Scientist: What surface of the target does this antibody Fv cover?

Colleague: The target is a type II toxin-antitoxin system RelE/ParE family toxin from Betaproteobacteria. The Fv covers its first strand and helix, parts of a neighbouring helix and strands, and the C-terminal end. All structures and binding outcomes here are computed, and none comes from an assay.

Scientist: Here are the sequences, numbered sequentially along each chain.

Target: MKIQLLSTAFADIAEAQMFYEQQQKDLGVYFQDAIFADIDSLIVYAGVHSQFFGFYRALSKIFPYAIYYKVEAESVIVWHILDCRARPTHIKRMLKN

Starting Fv: VH: QVHLVQSGSELKKPGASVKVSCKASGYTFTKLIIKWVRQAPGQGLEWMGWIAAESGFPAYAQGFTGRFVFSLDTSVDTAFLEISSLKTEDTGIYYCATDEEDPSGPGGEYLQFPGVWGRGTLVTVSS VL: QSVLTQPPSASGTPGQSVNISCSGSSSLFRRSYVYWYQQLPGTAPKLLIYRDNKRASGVPDRFSGSKSDTSASLAISGLRSEDEADYYCATTDFKSLGWLFGGGTKLTVL

Backbone model:
Amino acid sequence: MKIQLLSTAFADIAEAQMFYEQQQKDLGVYFQDAIFADIDSLIVYAGVHSQFFGFYRALSKIFPYAIYYKVEAESVIVWHILDCRARPTHIKRMLKN
Amino acid sequence: QVHLVQSGSELKKPGASVKVSCKASGYTFTKLIIKWVRQAPGQGLEWMGWIAAESGFPAYAQGFTGRFVFSLDTSVDTAFLEISSLKTEDTGIYYCATDEEDPSGPGGEYLQFPGVWGRGTLVTVSS
Amino acid sequence: QSVLTQPPSASGTPGQSVNISCSGSSSLFRRSYVYWYQQLPGTAPKLLIYRDNKRASGVPDRFSGSKSDTSASLAISGLRSEDEADYYCATTDFKSLGWLFGGGTKLTVL
Repeated sequence: MKIQLLSTAFADIAEAQMFYEQQQKDLGVYFQDAIFADIDSLIVYAGVHSQFFGFYRALSKIFPYAIYYKVEAESVIVWHILDCRARPTHIKRMLKN
Repeated sequence: QVHLVQSGSELKKPGASVKVSCKASGYTFTKLIIKWVRQAPGQGLEWMGWIAAESGFPAYAQGFTGRFVFSLDTSVDTAFLEISSLKTEDTGIYYCATDEEDPSGPGGEYLQFPGVWGRGTLVTVSS
Repeated sequence: QSVLTQPPSASGTPGQSVNISCSGSSSLFRRSYVYWYQQLPGTAPKLLIYRDNKRASGVPDRFSGSKSDTSASLAISGLRSEDEADYYCATTDFKSLGWLFGGGTKLTVL
């Protein structure tokens, strides 16, 4: 089982990391480390989460963010990592192709 | 199909500025991540960073956080790379690129690395 | 700092096979796929192999990719003179939230 992040998921992490780093020095680094730990857990837990607009939705343990992913054959494909407090219509738009 | 059309070659003197354009077509522009890659003469490919067209958020690789600026004009589906205070070592070909959908699955899975490239823009900086 | 290492050159004769290696750390390769690009003289790079071992559209089956924990390989069988090009491996670096290119391998077909 391999985990792949799409460019959109990398962009989500980079934007959130910058947001938290602007709030407090090293908070962005902490966010990034926490989110990658959550992503790594998908090696064990992929496929057990509930679904949202056709994607599995895993909640971060520490930050109010959700990891939206699909499972293909031998891979977990992370599409987006979005703020849980965002409006559902915004999340739906981000997850639409 | 996504297509990327880049602006033509530029000849500049040290200290000047240059703005390279990358016009996208064949896909919803705001869904694209536009990636920039430099190749100095006789050298390999060098990652510069990207800009997310949805948010306008740019990210720069180490070494590209000063004189290099990524920007967008969504009214004409175009991304830009601007280089200020040009140096002779900025001479090279500048490519824009974007992800290609993975052809192996329904729903159009994205490739993580760019499969669609512009032709490159040669920027020559000499006194 | 993560690095992808390729031999600077490789060579073969028409009809033979050649492998181009790409070395990386196990932590890098376990989390990400390896991609291979061909760059013919004077042209933009072209995607050959994605997700370690899948051929991009229009790429002949004489090109193949493989990957282990610390190494990836591009294999080219039945070498032709038009295969003379620079070849780059690439992957994601999760720590820097960016991409890495290998230094490139110049393939000469003798």

Each mutant is built on and compared with the reference, the best design so far. What about heavy-chain D99N/Q112T with light-chain R31Q?

Colleague: Heavy-chain D99 hydrogen-bonds to target S7, heavy-chain Q112 contacts target Q4, L5 and S7, and light-chain R31 forms a salt bridge with target D40. The mutant is predicted to bind far worse. No reliable pose emerges, perhaps because several polar anchors change together.

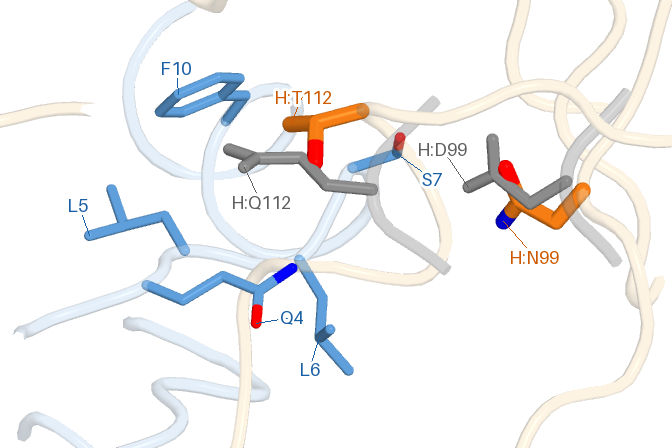
Heavy-chain Q112T/D99N overlaid on the earlier pose near target Q4, L5 and S7, with old side chains gray, new ones orange and target residues blue. Throughout, dashed lines are the polar contacts of just the one model drawn; the description keeps to bonds found in a majority of the models.

Scientist: And heavy-chain W50M/G105F?

Colleague: W50, in CDR-H2, rests on target A11 and A14; G105, in CDR-H3, has no steady contact. Computed binding goes up, making this the reference. The methionine meets target F10 and A11, while the phenylalanine reaches target E72 and I77. That added coverage may help, though neither mutation is isolated.

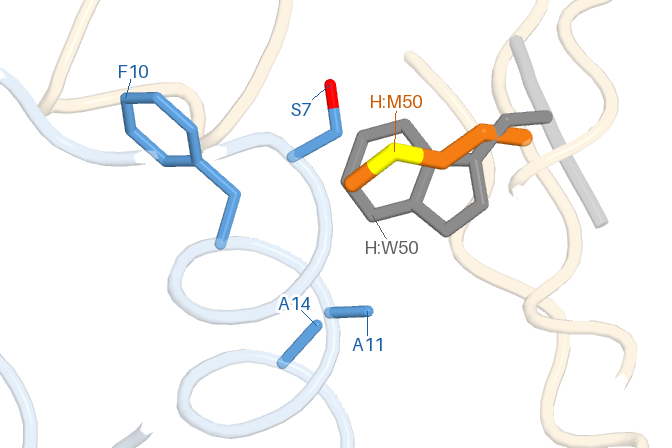
Heavy-chain W50M near target F10, A11 and A14.

Scientist: What does heavy-chain M50W/F113Y/P114L do?

Colleague: It restores the tryptophan against the first helix and alters two CDR-H3 residues that lack steady contacts. Predicted affinity is much higher, so all three carry forward into the new reference. Heavy-chain W50 spans target F10, A11 and A14. Heavy-chain Y113 packs against target Q4 and hydrogen-bonds to it and the L5 backbone, plausibly through its added hydroxyl. The leucine makes no lasting contact, and credit cannot be divided.

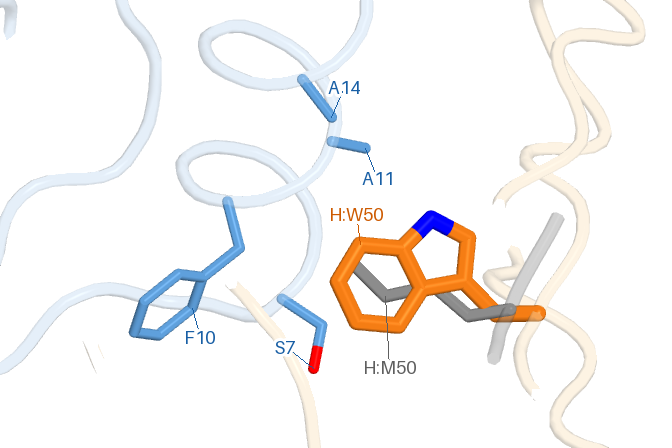
Heavy-chain M50W near target F10, A11 and A14.

Scientist: How about heavy-chain S55A/Y110L with light-chain Y33N?

Colleague: The serine hydrogen-bonds to target E15, heavy-chain Y110 grazes target L6 and N97, and light-chain Y33 lies against target K2 and Q4. The set is predicted to be tolerated, with no real change, so the reference stays. The alanine and leucine make only faint contact, while the asparagine hydrogen-bonds to target Q4. The serine's bond appears dispensable.

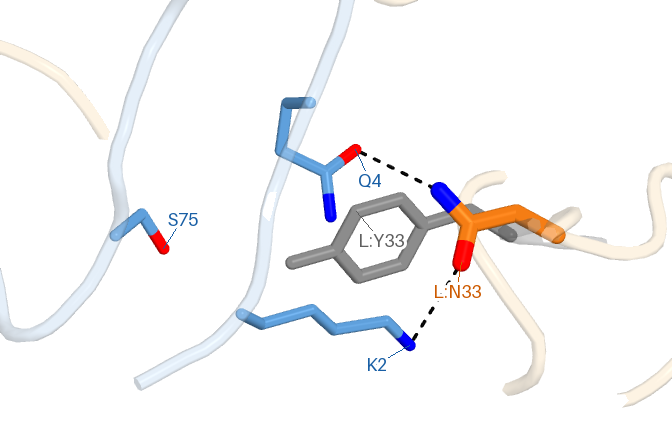
Light-chain Y33N near target K2, Q4 and S75.

Scientist: Heavy-chain E54D with light-chain D52T?

Colleague: The glutamate pairs with target R93 and touches M94; the aspartate pairs with target K2. These mutations are expected to reduce affinity sharply. The pose becomes uncertain, but shortening one acid and removing the other could disrupt both salt bridges.

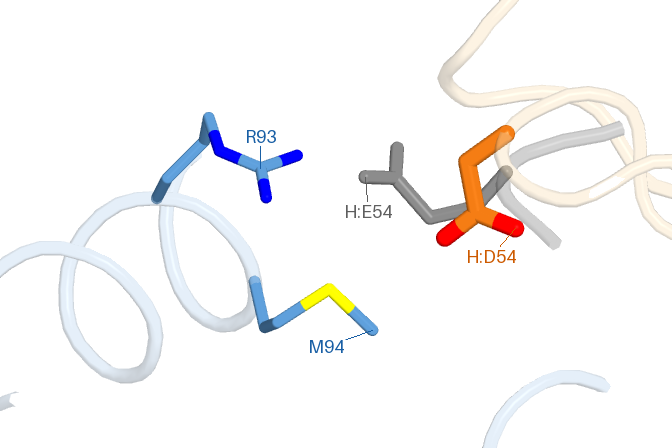
Heavy-chain E54D overlaid on the earlier pose near target R93 and M94.

Scientist: What happens with heavy-chain I33L/F57L?

Colleague: I33 sits on target S7 and T8, and F57 covers target A14, E15 and M18. Computed binding goes down steeply. Heavy-chain L57 keeps those partners, but heavy-chain L33 loses target T8, and contacts with target R93 and M94 are lost nearby. Altered packing may shift the loops away from the C-terminal helix.

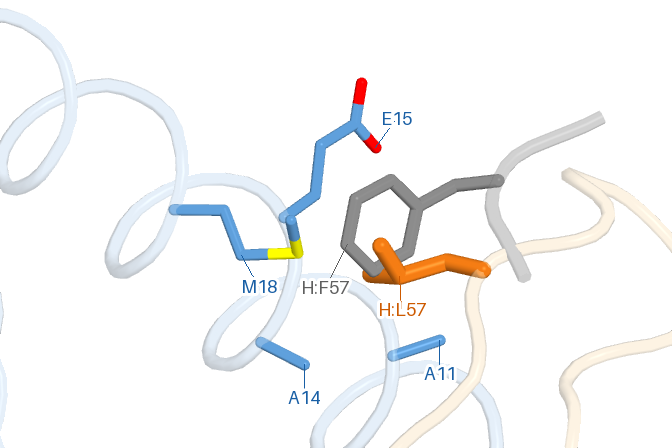
Heavy-chain F57L near target A14, E15 and M18.

Scientist: And heavy-chain K31I/L111I with light-chain R51F?

Colleague: The lysine hydrogen-bonds to the target backbone at R93, M94 and K96. The leucine nestles against target Q4, L6 and I77, and the arginine bonds to target Q4 and S75. Predicted affinity is far lower. Heavy-chain I31 touches only target N97, heavy-chain I111 only target L6, and the phenylalanine lies on target K2 and Q4. Replacing two hydrogen-bond donors with nonpolar groups probably contributes.

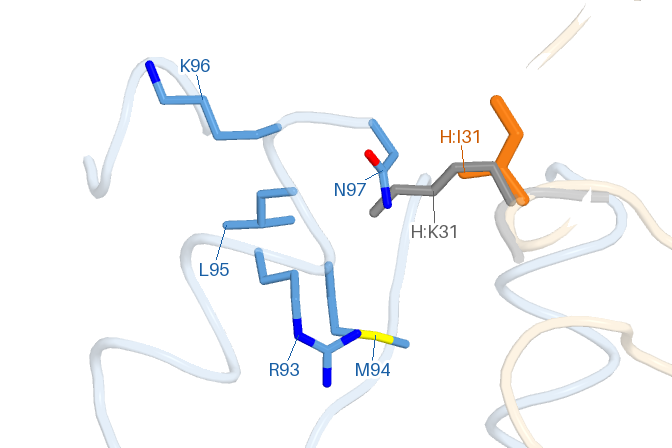
Heavy-chain K31I near target R93, M94, K96 and N97.

Scientist: What about light-chain R31Y/T92Y?

Colleague: R31 bridges to target D40, and T92, in CDR-L3, sits against target F10. The pair is predicted to be very damaging. Without a dependable pose, lost charge pairing and crowding by the larger ring are only guesses.

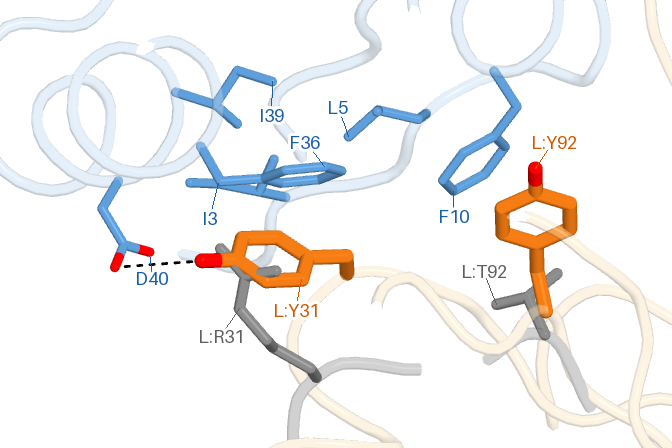
Light-chain R31Y/T92Y near target F10, F36 and D40.

Scientist: How does heavy-chain Y110E/L111T fare?

Colleague: Y110 only brushes the target, whereas L111 packs against target Q4, L6 and I77. This mutant is predicted to bind worse. The glutamate finds no steady partner, and the threonine just skims target Q4 and L6. A small polar side chain likely covers this largely nonpolar patch poorly.

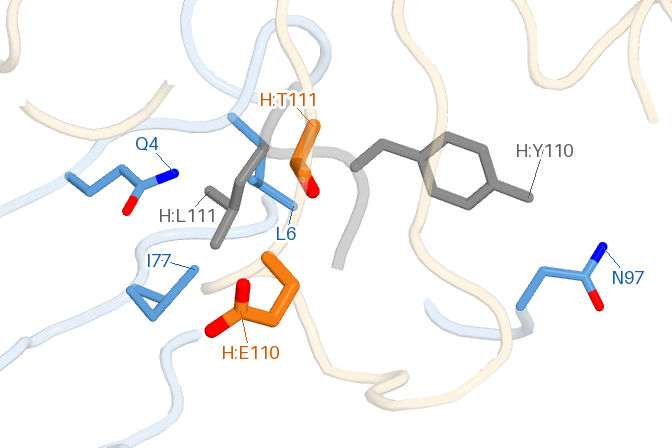
Heavy-chain L111T/Y110E near target Q4, L6, I77 and N97.

Scientist: And light-chain Y33L/K95Q?

Colleague: Y33 lies on target K2 and Q4, and K95 bonds through its backbone to target Q32. Predicted affinity is about the same, and the reference is kept. The leucine still meets target Q4, and the glutamine retains the bond, as expected for one that needs no side chain.

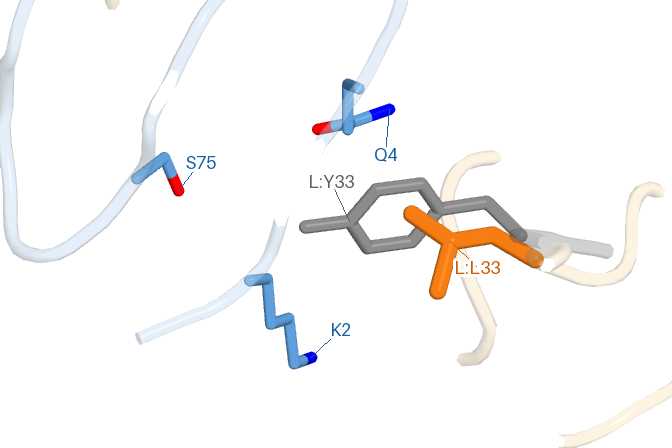
Light-chain Y33L near target K2, Q4 and S75.

Scientist: What of heavy-chain A52M/Y113F with light-chain Y33D?

Colleague: The alanine grazes target A11, heavy-chain Y113 bonds to target Q4 and L5, and light-chain Y33 touches target K2 and Q4. Computed binding goes down a long way. The methionine packs against target A11 and the aspartate pairs with target K2, but the phenylalanine only rests on target L6. The missing hydroxyl may outweigh the new contacts, though any of the three could be responsible.

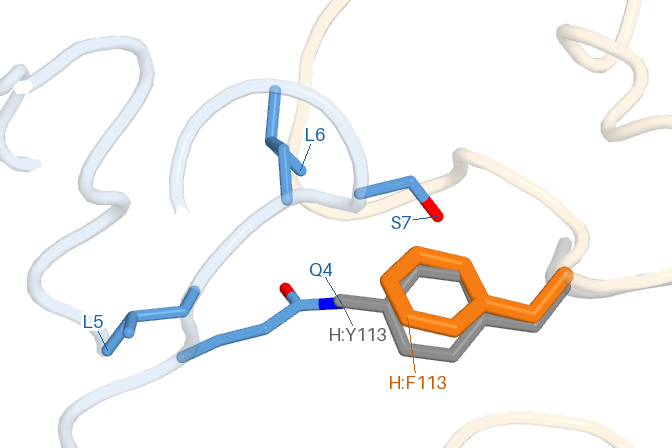
Heavy-chain Y113F near target Q4, L5 and L6.

Scientist: Heavy-chain G107I/Y113M with light-chain L97F?

Colleague: The glycine's backbone bonds to target N97, the tyrosine bonds to target Q4 and L5, and the leucine fits among target F10, I13, A14, Q32 and F36. The combination is expected to reduce affinity greatly. No trustworthy pose results; the hydroxyl is gone, and extra bulk might strain the loop or overfill the leucine's site.

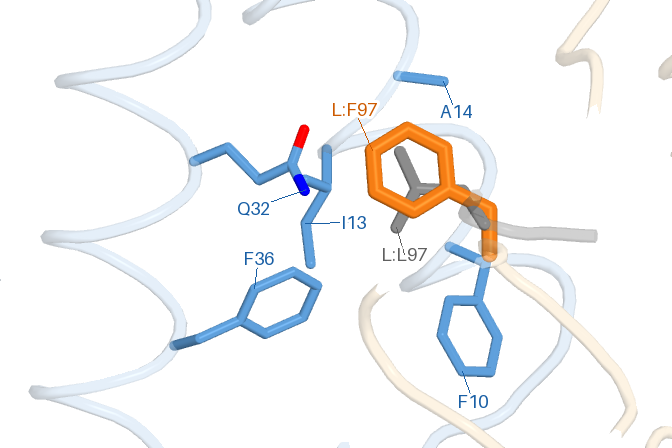
Light-chain L97F near target F10, I13, A14, Q32 and F36.

Scientist: How about heavy-chain F57K/E109W?

Colleague: F57 covers target A14, E15 and M18. E109 touches target I77 and hydrogen-bonds to W79, although it sits near the like-charged target E72. The mutant is predicted to bind much worse. Its placement is unresolved, but any relief of repulsion seems insufficient to offset the other changes.

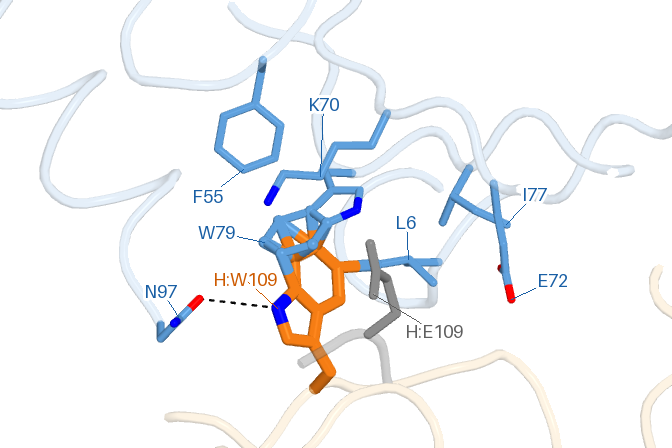
Heavy-chain E109W near target E72, I77 and W79.

Scientist: And heavy-chain F57V with light-chain Y33F?

Colleague: These rings lie on the target's first helix and first strand, respectively. Predicted affinity is lower. Light-chain F33 keeps target K2 and Q4, while the valine retains target E15 and M18 but loses A14. Since other replacements at light-chain 33 appear tolerated, the smaller valine is the likelier cause.

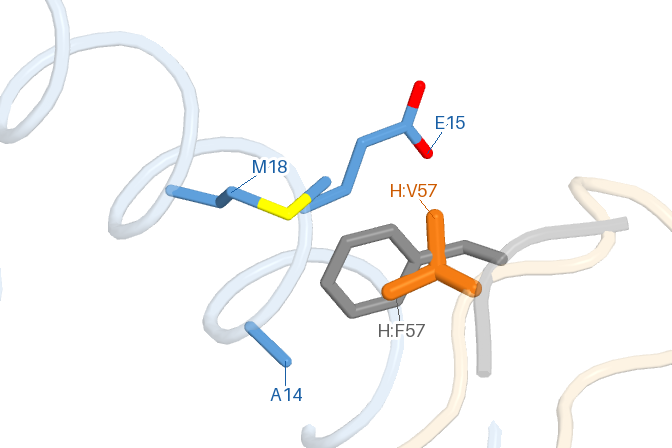
Heavy-chain F57V near target A14, E15 and M18.

Scientist: What does heavy-chain Y27L/F105L do?

Colleague: Y27 scarcely reaches target N97, and F105 rests on target E72 and I77. Computed binding is essentially unchanged, so the reference stands. Heavy-chain L27 has no steady contact and L105 only grazes its partners, while heavy-chain P106 now meets target E72. Neither ring seems essential.

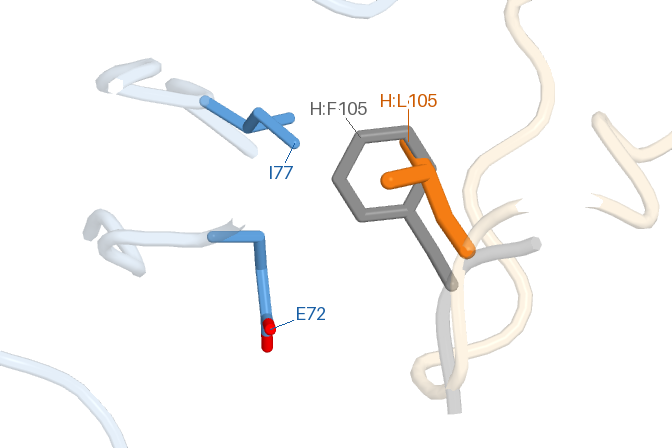
Heavy-chain F105L near target E72 and I77.

Scientist: What about heavy-chain F57L/D99N with light-chain Y33H?

Colleague: The phenylalanine covers target A14, E15 and M18, the aspartate bonds to target S7, and the tyrosine touches target K2 and Q4. The set is predicted to be severely damaging. No pose is reliable enough to explain why, though both heavy-chain mutations also appear in earlier unfavorable mutants.

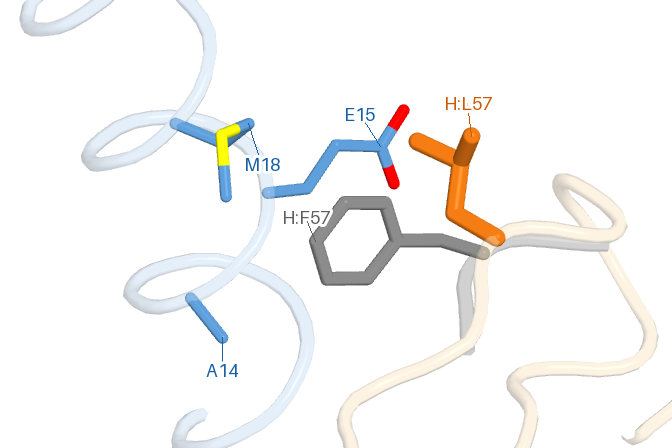
Heavy-chain F57L overlaid on the earlier pose near target A14, E15 and M18.

Scientist: And heavy-chain F57M/L111G with light-chain R31H?

Colleague: The phenylalanine lies along the first helix, the leucine covers target Q4, L6 and I77, and the arginine pairs with target D40. Predicted affinity is much lower. The methionine keeps the ring's partners, but the glycine hardly reaches target L6. The histidine touches target F36 and hydrogen-bonds to D40 without a salt bridge. Lost packing and charge pairing probably both matter.

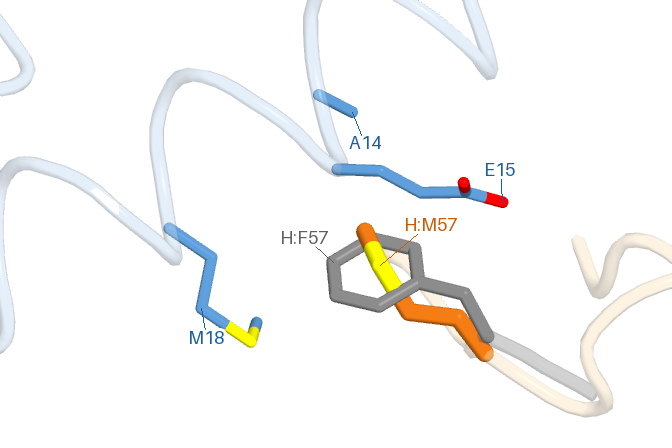
Heavy-chain F57M near target A14, E15 and M18.

Scientist: Which design comes out best?

Colleague: The one carrying heavy-chain G105F/F113Y/P114L, with W50 restored. It is predicted to bind far better than the start, with a confidently modelled interface.

Final Fv: VH: QVHLVQSGSELKKPGASVKVSCKASGYTFTKLIIKWVRQAPGQGLEWMGWIAAESGFPAYAQGFTGRFVFSLDTSVDTAFLEISSLKTEDTGIYYCATDEEDPSFPGGEYLQYLGVWGRGTLVTVSS VL: QSVLTQPPSASGTPGQSVNISCSGSSSLFRRSYVYWYQQLPGTAPKLLIYRDNKRASGVPDRFSGSKSDTSASLAISGLRSEDEADYYCATTDFKSLGWLFGGGTKLTVL

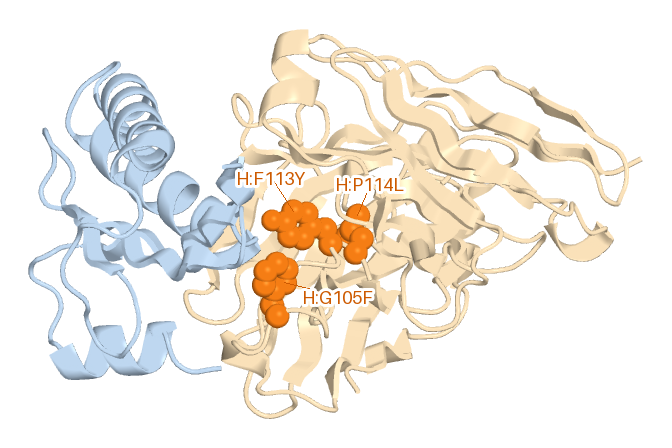
The final complex, with the target pale blue, the binder pale orange and side chains that differ from the start as orange spheres.

Scientist: So what does this target want from a binder?

Colleague: Every mutant combines mutations, so individual roles remain inferences. The predictions favor aromatics at heavy-chain 50 and 57 over the first helix, and leucines at heavy-chain 111 and light-chain 97 on nonpolar patches. They favor hydrogen bonds from heavy-chain Y113 to the first strand, heavy-chain D99 to target S7, and heavy-chain K31 to the C-terminal backbone. Heavy-chain E54, light-chain R31 and light-chain D52 supply matching charges for target R93, D40 and K2.

Heavy-chain 27, 55 and 110 and light-chain 33 and 95 allow some variation, and leucine can stand in at heavy-chain 105. The predictions argue against shrinking heavy-chain F57 or L111, removing the heavy-chain Y113 hydroxyl, or shortening or neutralizing the salt-bridging side chains.